The target is a DUF2218 domain-containing protein from Pseudomonadales.

Target sequence: MLKAIANVETASPSINMKKLLRHFSHKIEVQFDDHIGSASFPFGDAYLEAGESVLAIHVKADDEESMTRLQAVIADHLVRFASKETLTIQWESVTP

Starting minibinder sequence: HSLLNLSKEERRRILKEIFGELKEKIKELVLRMAEAKRRGDEEKYEEAEDLFDDAVNLADDVAFELGENDVFDAFFNKAMKIYRRLTQ

Computed backbone of the complex, before any changes:
Amino acid sequence: MLKAIANVETASPSINMKKLLRHFSHKIEVQFDDHIGSASFPFGDAYLEAGESVLAIHVKADDEESMTRLQAVIADHLVRFASKETLTIQWESVTP
Amino acid sequence: HSLLNLSKEERRRILKEIFGELKEKIKELVLRMAEAKRRGDEEKYEEAEDLFDDAVNLADDVAFELGENDVFDAFFNKAMKIYRRLTQ
């Protein structure tokens, strides 16, 4: 099980989280409120926490191919939907 | 002439009208996506999905400005329930 985190600085953590999760709502199982969210992709899981100025994104996947795919899917959509901001998304591996 | 010259009351009234129009458009697009899905028409599905994503993202922004996030959350959940029923 591989794990990674991105702490994304954004003016609108909760709004950006919701835009991301709404996009996937007709495709996969998602849950969210103003502060936390989750999505169950076929290739891994994502857990999101919307703070004051940071969106924390936790991802887990069984192998590197799935992790790369999950990270790309999340980052590409988050950047696409945050059209009035320039987001920087940097993934850090979490090693045991 | 821009929205920056409008009073707060006029801006809010316009945003409420836009919010209503977006919710109606989203409902139309849910039906269009569901029909395309049932027909297996990938081109029509992707076209409708792109418009749906745009409308939903804008409605999310408008709902936040109006302080109606809970209203939009409930609306969106109903729309997805209808979509799933139509495509099962």
């Amino acid at each position: 099980m591989l794990k990674a985190i991105a702490n994304v600085e954004t003016a609108s953590p909760s709004i950006n989280m919701k835009k991301l999760l709404r996009h996937f709502s007709h495709k996969i199982e998602v849950q969210f409120d103003d502060h936390i969210g989750s999505a169950s992709f076929p290739f891994g899981d994502a857990y999101l926490e919307a703070g004051e100025s940071v969106l924390a994104i936790h991802v887990k996947a069984d192998d590197e191919e799935s992790m790369t795919r999950l990270q790309a899917v999340i980052a590409d959509h988050l950047v696409r939907f945050a059209s009035k901001e320039t987001l920087t998304i940097q993934w850090e591996s979490v090693t045991p | 002439h821009s929205l920056l010259n409008l009073s707060k009351e006029e801006r809010r009234r316009i945003l409420k009208e836009i919010f209503g129009e977006l919710k109606e458009k989203i409902k139309e697009l849910v039906l269009r996506m569901a029909e395309a899905k049932r027909r297996g028409d990938e081109e029509k599905y992707e076209e409708a999905e792109d418009l749906f994503d745009d409308a939903v993202n804008l409605a999310d922004d408008v709902a936040f400005e109006l302080g109606e996030n809970d209203v939009f959350d409930a609306f969106f959940n109903k729309a997805m329930k209808i979509y799933r029923r139509l495509t099962q």

All structures and outcomes described here were computed, with each design judged at its predicted interface, and none was measured.

The first round made the replacements Phe72Trp + Phe76Ile in binder helix 3, and the modelled interaction became weaker. Both phenylalanines had rested against target Arg22, with Phe76 also reaching Ser25. The variant could not be placed reliably, so the starting design remained the running best. A larger ring beside a shorter, branched side chain may have fitted poorly around the arginine.

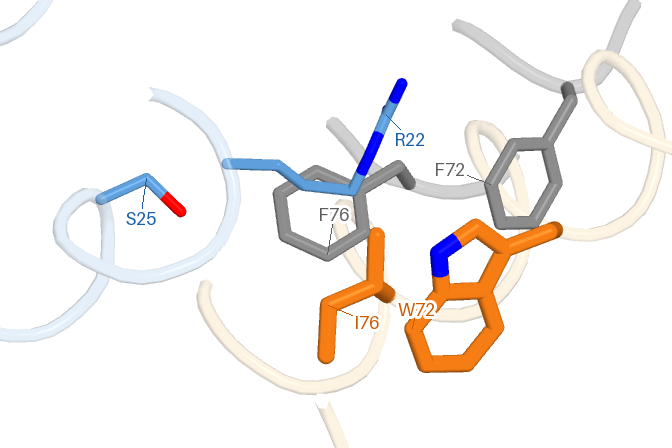
Phe72Trp + Phe76Ile near target Arg22 and Ser25, with old side chains in gray, new ones in orange and target residues in blue. Dashes in these pictures mark polar contacts in a single prediction; the discussion ignores those that don't recur across predictions.

Tyr45Arg + Phe52Met, in helix 2, left the modelled interaction essentially unchanged and was not kept. Tyr45 had hydrogen-bonded to target His26, which the arginine only grazed, and position 52 stayed at the fringe of that histidine. Binder Met33, in helix 1, came to rest against His26, perhaps offsetting the loss.

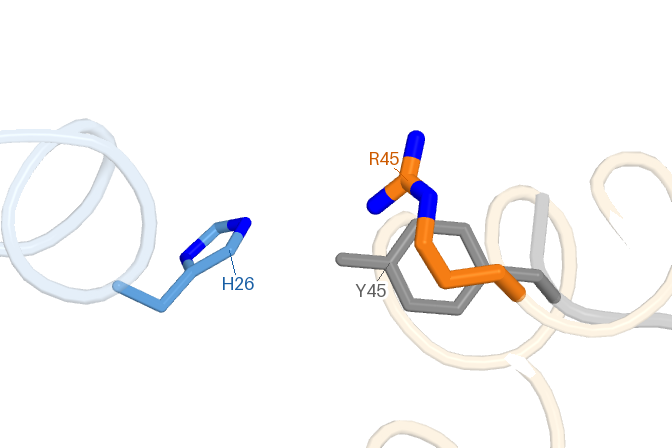
Tyr45Arg beside target His26.

With Phe52Met + Asn69His, the modelled interaction again held level, and the starting design stayed. Met52 had no lasting contact, while His69, in helix 3, formed a hydrogen bond to target Asp34 that the asparagine had lacked. Binder Met33 and Asp53 also met target His26 and Phe81, respectively, but these additions brought no net benefit.

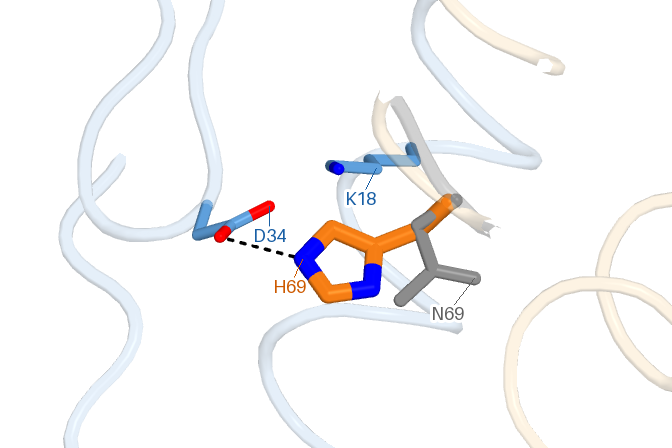
Asn69His with target Lys18 and Asp34.

Asp70Arg + Phe72Met, in helix 3, strengthened the modelled interaction and became the running best. Asp70 had placed a negative charge near target Asp34, and arginine turned that repulsion into a salt bridge. Met72 preserved the contact with target Arg22, and binder Met33 settled against target His26. The charge reversal is a plausible cause, although it was never tested alone.

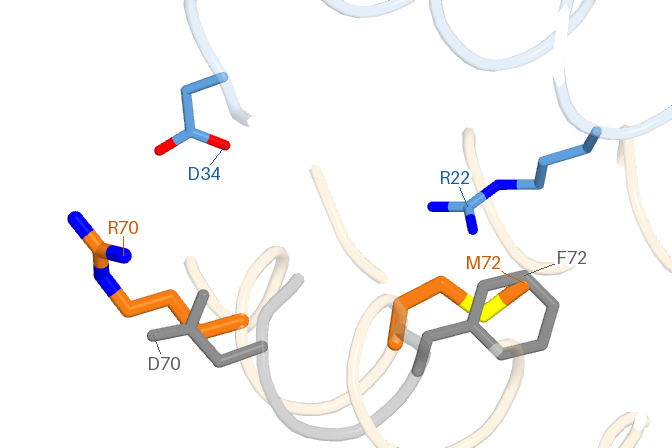
Asp70Arg + Phe72Met with target Arg22 and Asp34.

The next round brought Leu4Asp + Phe52Trp, and the modelled interaction grew stronger, so both were carried forward. Position 4, in a binder loop, made no lasting target contact in either form. Where Phe52 had only brushed target His26, the broader tryptophan lay against both His23 and His26, though binder Met80 lost touch with target Ser25. The added surface may have helped, but the pair leaves the credit undivided.

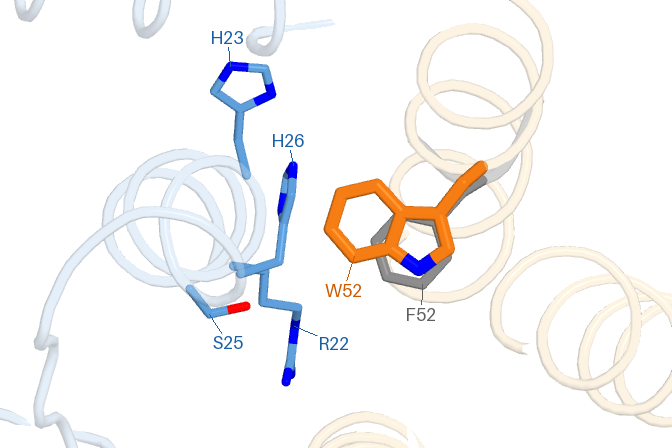
Phe52Trp among target Arg22, His23, Ser25 and His26.

Asp53Asn + Asp73Tyr made the modelled interaction far weaker and was discarded. Asp53, in helix 2, had hydrogen-bonded to target His23. Asp73, in helix 3, had formed salt bridges with target Lys18 and Arg22, despite lying near Asp34. No dependable binding geometry emerged, possibly because tyrosine could not supply the charge those basic residues had paired with.

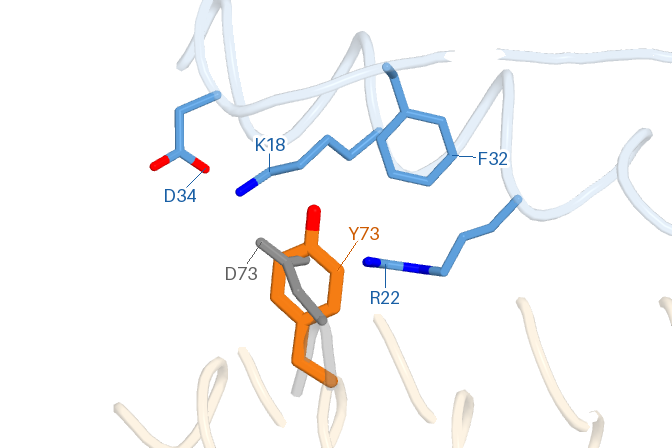
Asp73Tyr near target Lys18, Arg22, Phe32 and Asp34.

After Glu49Asp + Met72Thr, the modelled interaction was much weaker, and neither was retained. The shorter Asp49, in helix 2, kept the hydrogen bond to target His26 and the salt bridge to Lys27, but no longer lay against the histidine. Thr72 scarcely reached target Arg22. Binder Tyr45, Trp52 and Val56 also lost contacts, suggesting that shortening these side chains loosened the surrounding fit.

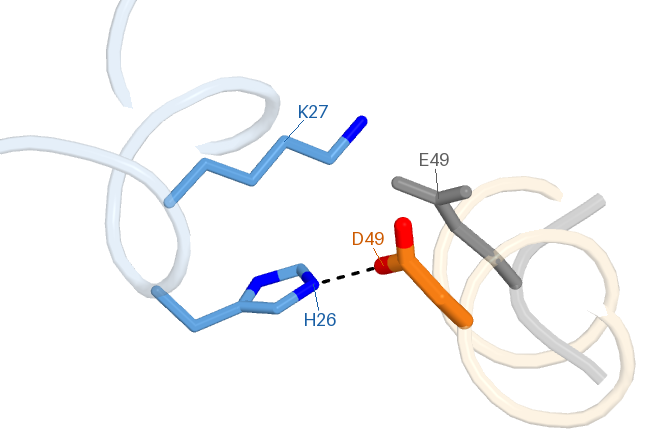
Glu49Asp with target His26 and Lys27.

Asp53Glu + Met80Phe also weakened the modelled interaction greatly and was dropped. Glu53 touched target His23 without the former hydrogen bond, while Phe80, in helix 3, added target Ser25 to the methionine's contact with His26. The binder shifted, losing the bond from its Tyr45 to His26 and the contact of its Trp52 with His23. The larger side chains may have pushed it out of register.

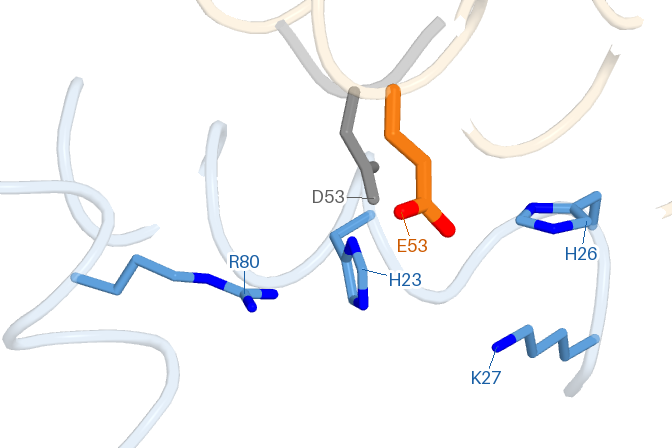
Asp53Glu among target His23, His26, Lys27 and Arg80.

Asp53Ser + Asp60Glu, both in helix 2, gave a stronger modelled interaction and a new running best. Serine kept the hydrogen bond to target His23, showing that this bond needed no charge. Glu60 retained the salt bridge to target Arg22 and the contact with Lys19, and its longer side chain also reached Lys18.

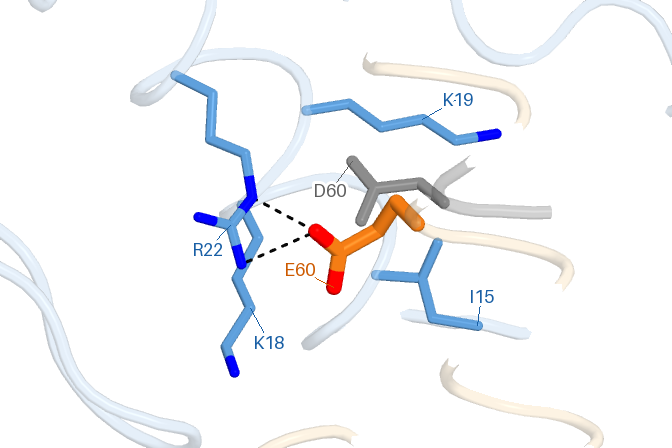
Asp60Glu with target Ile15, Lys18, Lys19 and Arg22.

The modelled interaction became far weaker with Trp52Asn + Phe76Asp, which was rejected. Trp52 had covered target His23 and His26, and Phe76 had covered Arg22 and Ser25. With small polar groups in place of both rings, the binder had no reliable placement. Lost nonpolar surface at position 76 is one possible explanation.

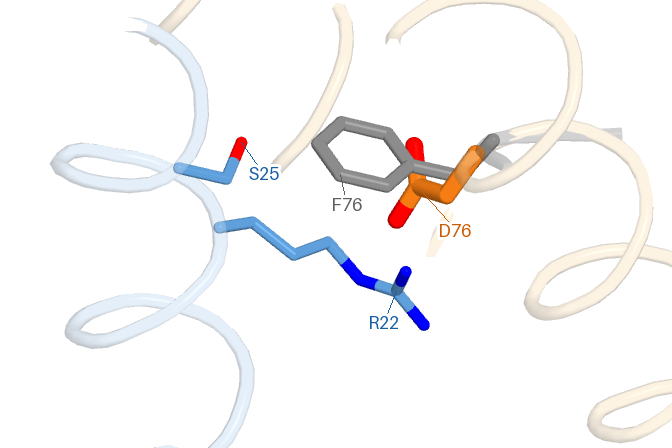
Phe76Asp near target Arg22 and Ser25, with the variant laid onto the earlier design's pose.

Glu49Ser + Glu60Trp left the modelled interaction much weaker and was set aside. Ser49 still hydrogen-bonded to target His26 but gave up the salt bridge to Lys27, while Trp60 leaned on target Arg22 without pairing with its charge. Binder Tyr45 and Glu46 gained contacts around Lys27, but Trp52, Val56 and Phe64 lost theirs with target His23, Arg22 and Ile15, respectively. The new contacts apparently could not compensate.

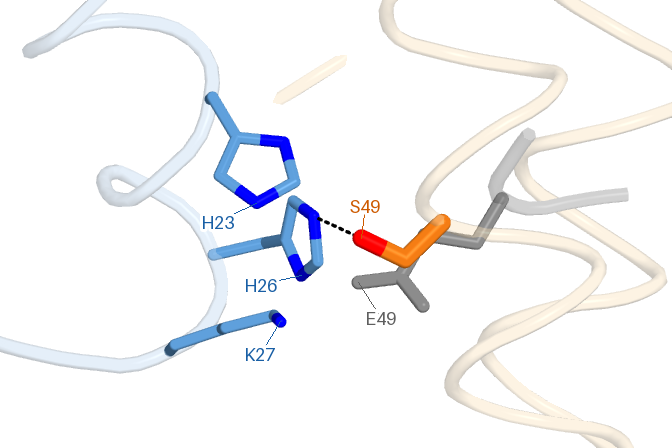
Glu49Ser with target His23, His26 and Lys27.

Phe64Leu + Arg84Gln sharply weakened the modelled interaction, leaving the running best in place. Phe64, in helix 2, had rested on target Ile15, whereas Arg84, in helix 3, had only skimmed Ser25. Neither new residue held a contact, and the binder adopted a different pose. The aromatic ring may have helped to fix its orientation.

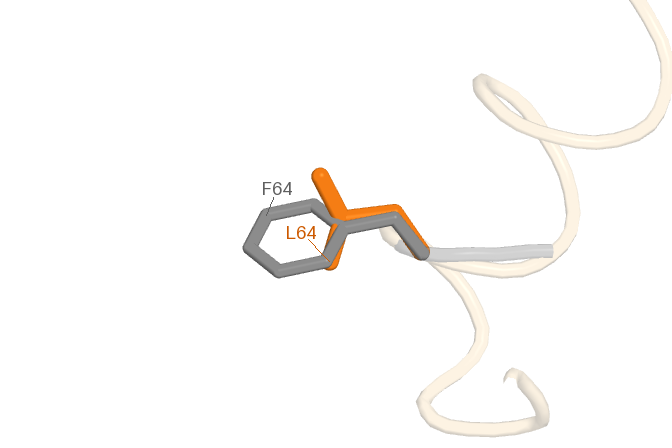
Phe64Leu, with the old binder laid onto the new pose and no target residue close enough to be drawn.

Glu60Lys, made alone, produced a far weaker modelled interaction and was not adopted. The glutamate had sat among target Lys18, Lys19 and Arg22, forming a salt bridge with the arginine. The variant could not be positioned with confidence, as might be expected when a positive charge enters a basic cluster.

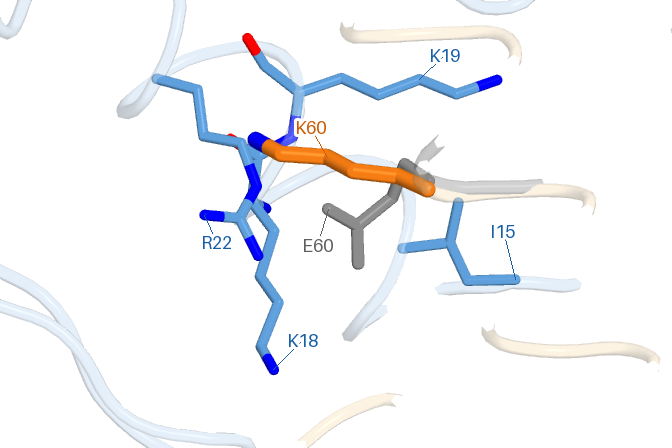
Glu60Lys near target Ile15, Lys18, Lys19 and Arg22, with the variant laid onto the earlier design's pose.

Glu60Asp restored the starting residue, and the modelled interaction became far weaker, so glutamate stayed. Aspartate kept the salt bridge to target Arg22 and touched Ile15, Lys19 and Arg22, but missed Lys18. These contacts hardly explain so large a loss. In this background, however, charge alone was insufficient, and the extra methylene appeared to matter.

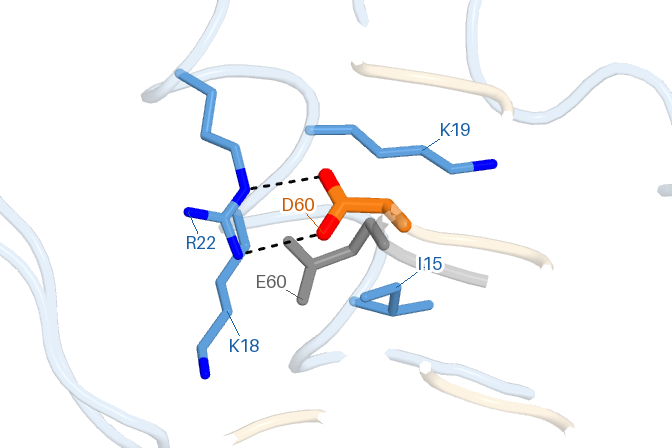
Glu60Asp with target Ile15, Lys18, Lys19 and Arg22.

With Glu49Arg + Phe64Asp, the modelled interaction weakened greatly, and the pair was discarded. Arg49 still lay against target His26 but lost both the hydrogen bond to it and the salt bridge to Lys27. Asp64 remained against target Ile15, a poor chemical partner for a carboxylate. Either mismatch could have outweighed the contacts gained by binder Tyr45 and Glu60.

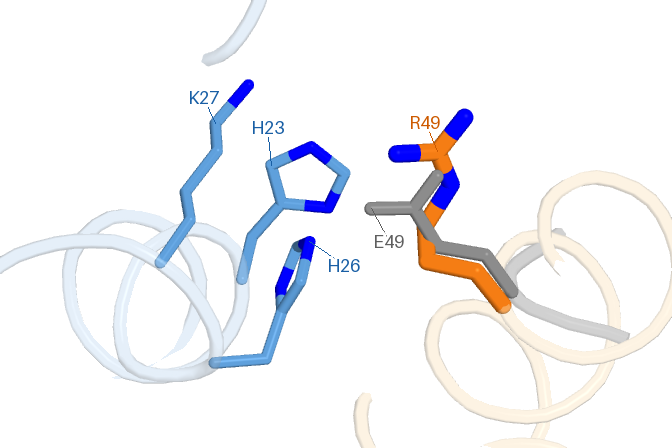
Glu49Arg among target His23, His26 and Lys27.

Asn57Ser, in helix 2, made the modelled interaction stronger and became the running best. Serine touched target Lys19 and Phe81, just as asparagine had. The difference appeared nearby, where binder Asp50 and Asp54 gained salt bridges to target Arg80. The smaller side chain may have let this stretch of helix settle more favorably.

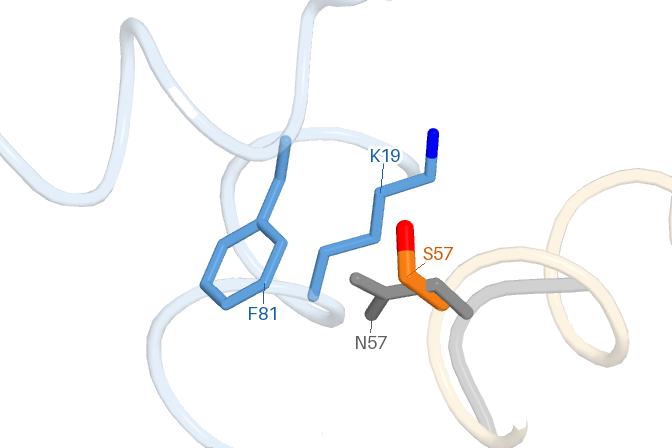
Asn57Ser with target Lys19 and Phe81.

Asp54Glu + Asp73His resulted in a far weaker modelled interaction and was not kept. Asp54, in helix 2, had paired with target Arg80, and Asp73 with Lys18 and Arg22. No trustworthy placement was found. As with tyrosine earlier, removing the charge at position 73 is a reasonable suspect, though each attempt included a second replacement.

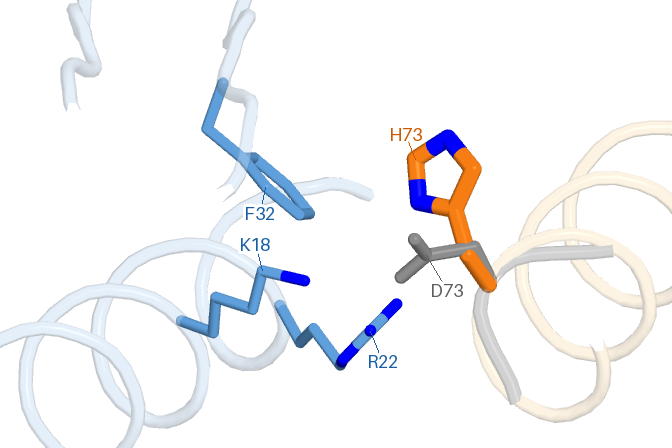
Asp73His near target Lys18, Arg22 and Phe32, with the variant laid onto the earlier design's pose.

Glu60Asp + Lys78Glu weakened the modelled interaction, and the running best stood. Position 78, in helix 3, had no lasting target contact before or after. Asp60 again kept the salt bridge to target Arg22 while losing Lys18, consistent with a preference for the longer acid.

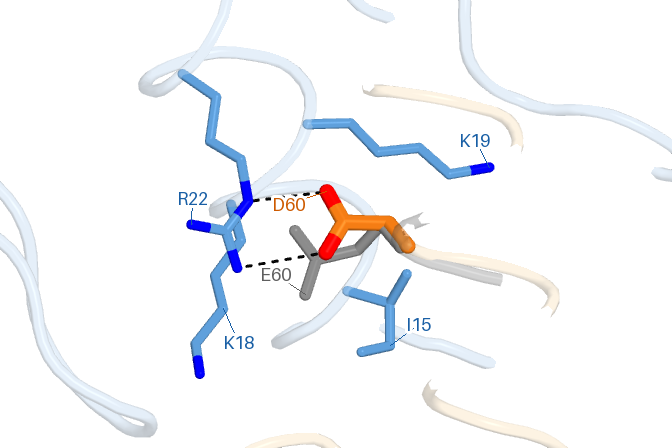
Glu60Asp beside target Ile15, Lys18, Lys19 and Arg22.

Trp52Gln left the modelled interaction about the same and was not carried forward. Glutamine lost target His23 and only grazed His26, while binder Met80 regained target Ser25. The tryptophan was therefore dispensable in this background, which cautions against crediting it alone for the earlier gain.

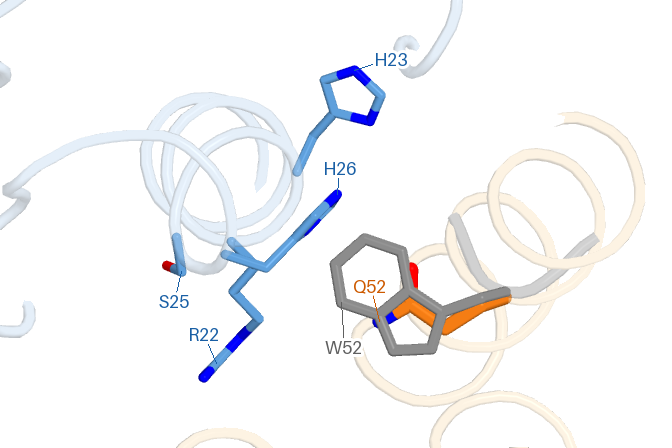
Trp52Gln among target Arg22, His23, Ser25 and His26.

The best design overall carried Leu4Asp + Phe52Trp + Asp53Ser + Asn57Ser + Asp60Glu + Asp70Arg + Phe72Met. Its modelled interaction was far stronger than that of the starting design, and its interface was predicted with confidence.

Final sequence: HSLDNLSKEERRRILKEIFGELKEKIKELVLRMAEAKRRGDEEKYEEAEDLWSDAVSLAEDVAFELGENRVMDAFFNKAMKIYRRLTQ

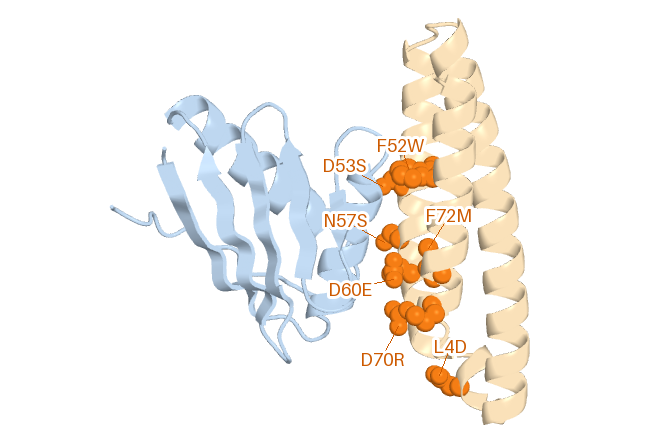
The final complex, with the target in pale blue, the binder in pale orange and side chains that differ from the start as orange spheres.

The predictions favored a binder that met this largely basic surface with well-placed acids. Binder Glu60 and Asp73, alongside Asp61, served the target's Lys18, Lys19 and Arg22 cluster. Binder Glu49 paired with target Lys27, and Asp50 and Asp54 with Arg80. The acidic target Asp34 was met by binder Arg70. Small polar serines suited binder positions 53, by target His23, and 57, by Lys19 and Phe81. Nonpolar contact came from binder Val56, Met72 and Phe76 around target Arg22, Phe64 against Ile15, and Met33, Met80 and Tyr83 around His26, to which binder Tyr45 and Glu49 hydrogen-bonded. Binder position 52 was comparatively tolerant.

The clearest things to avoid, according to the predictions, were a positive charge or a shorter acid at binder position 60. Paired replacements also argued, less directly, against removing Glu49 or Asp73, giving up the phenylalanines at 64 and 76, shortening position 72 to threonine, or enlarging positions 53 and 80 together.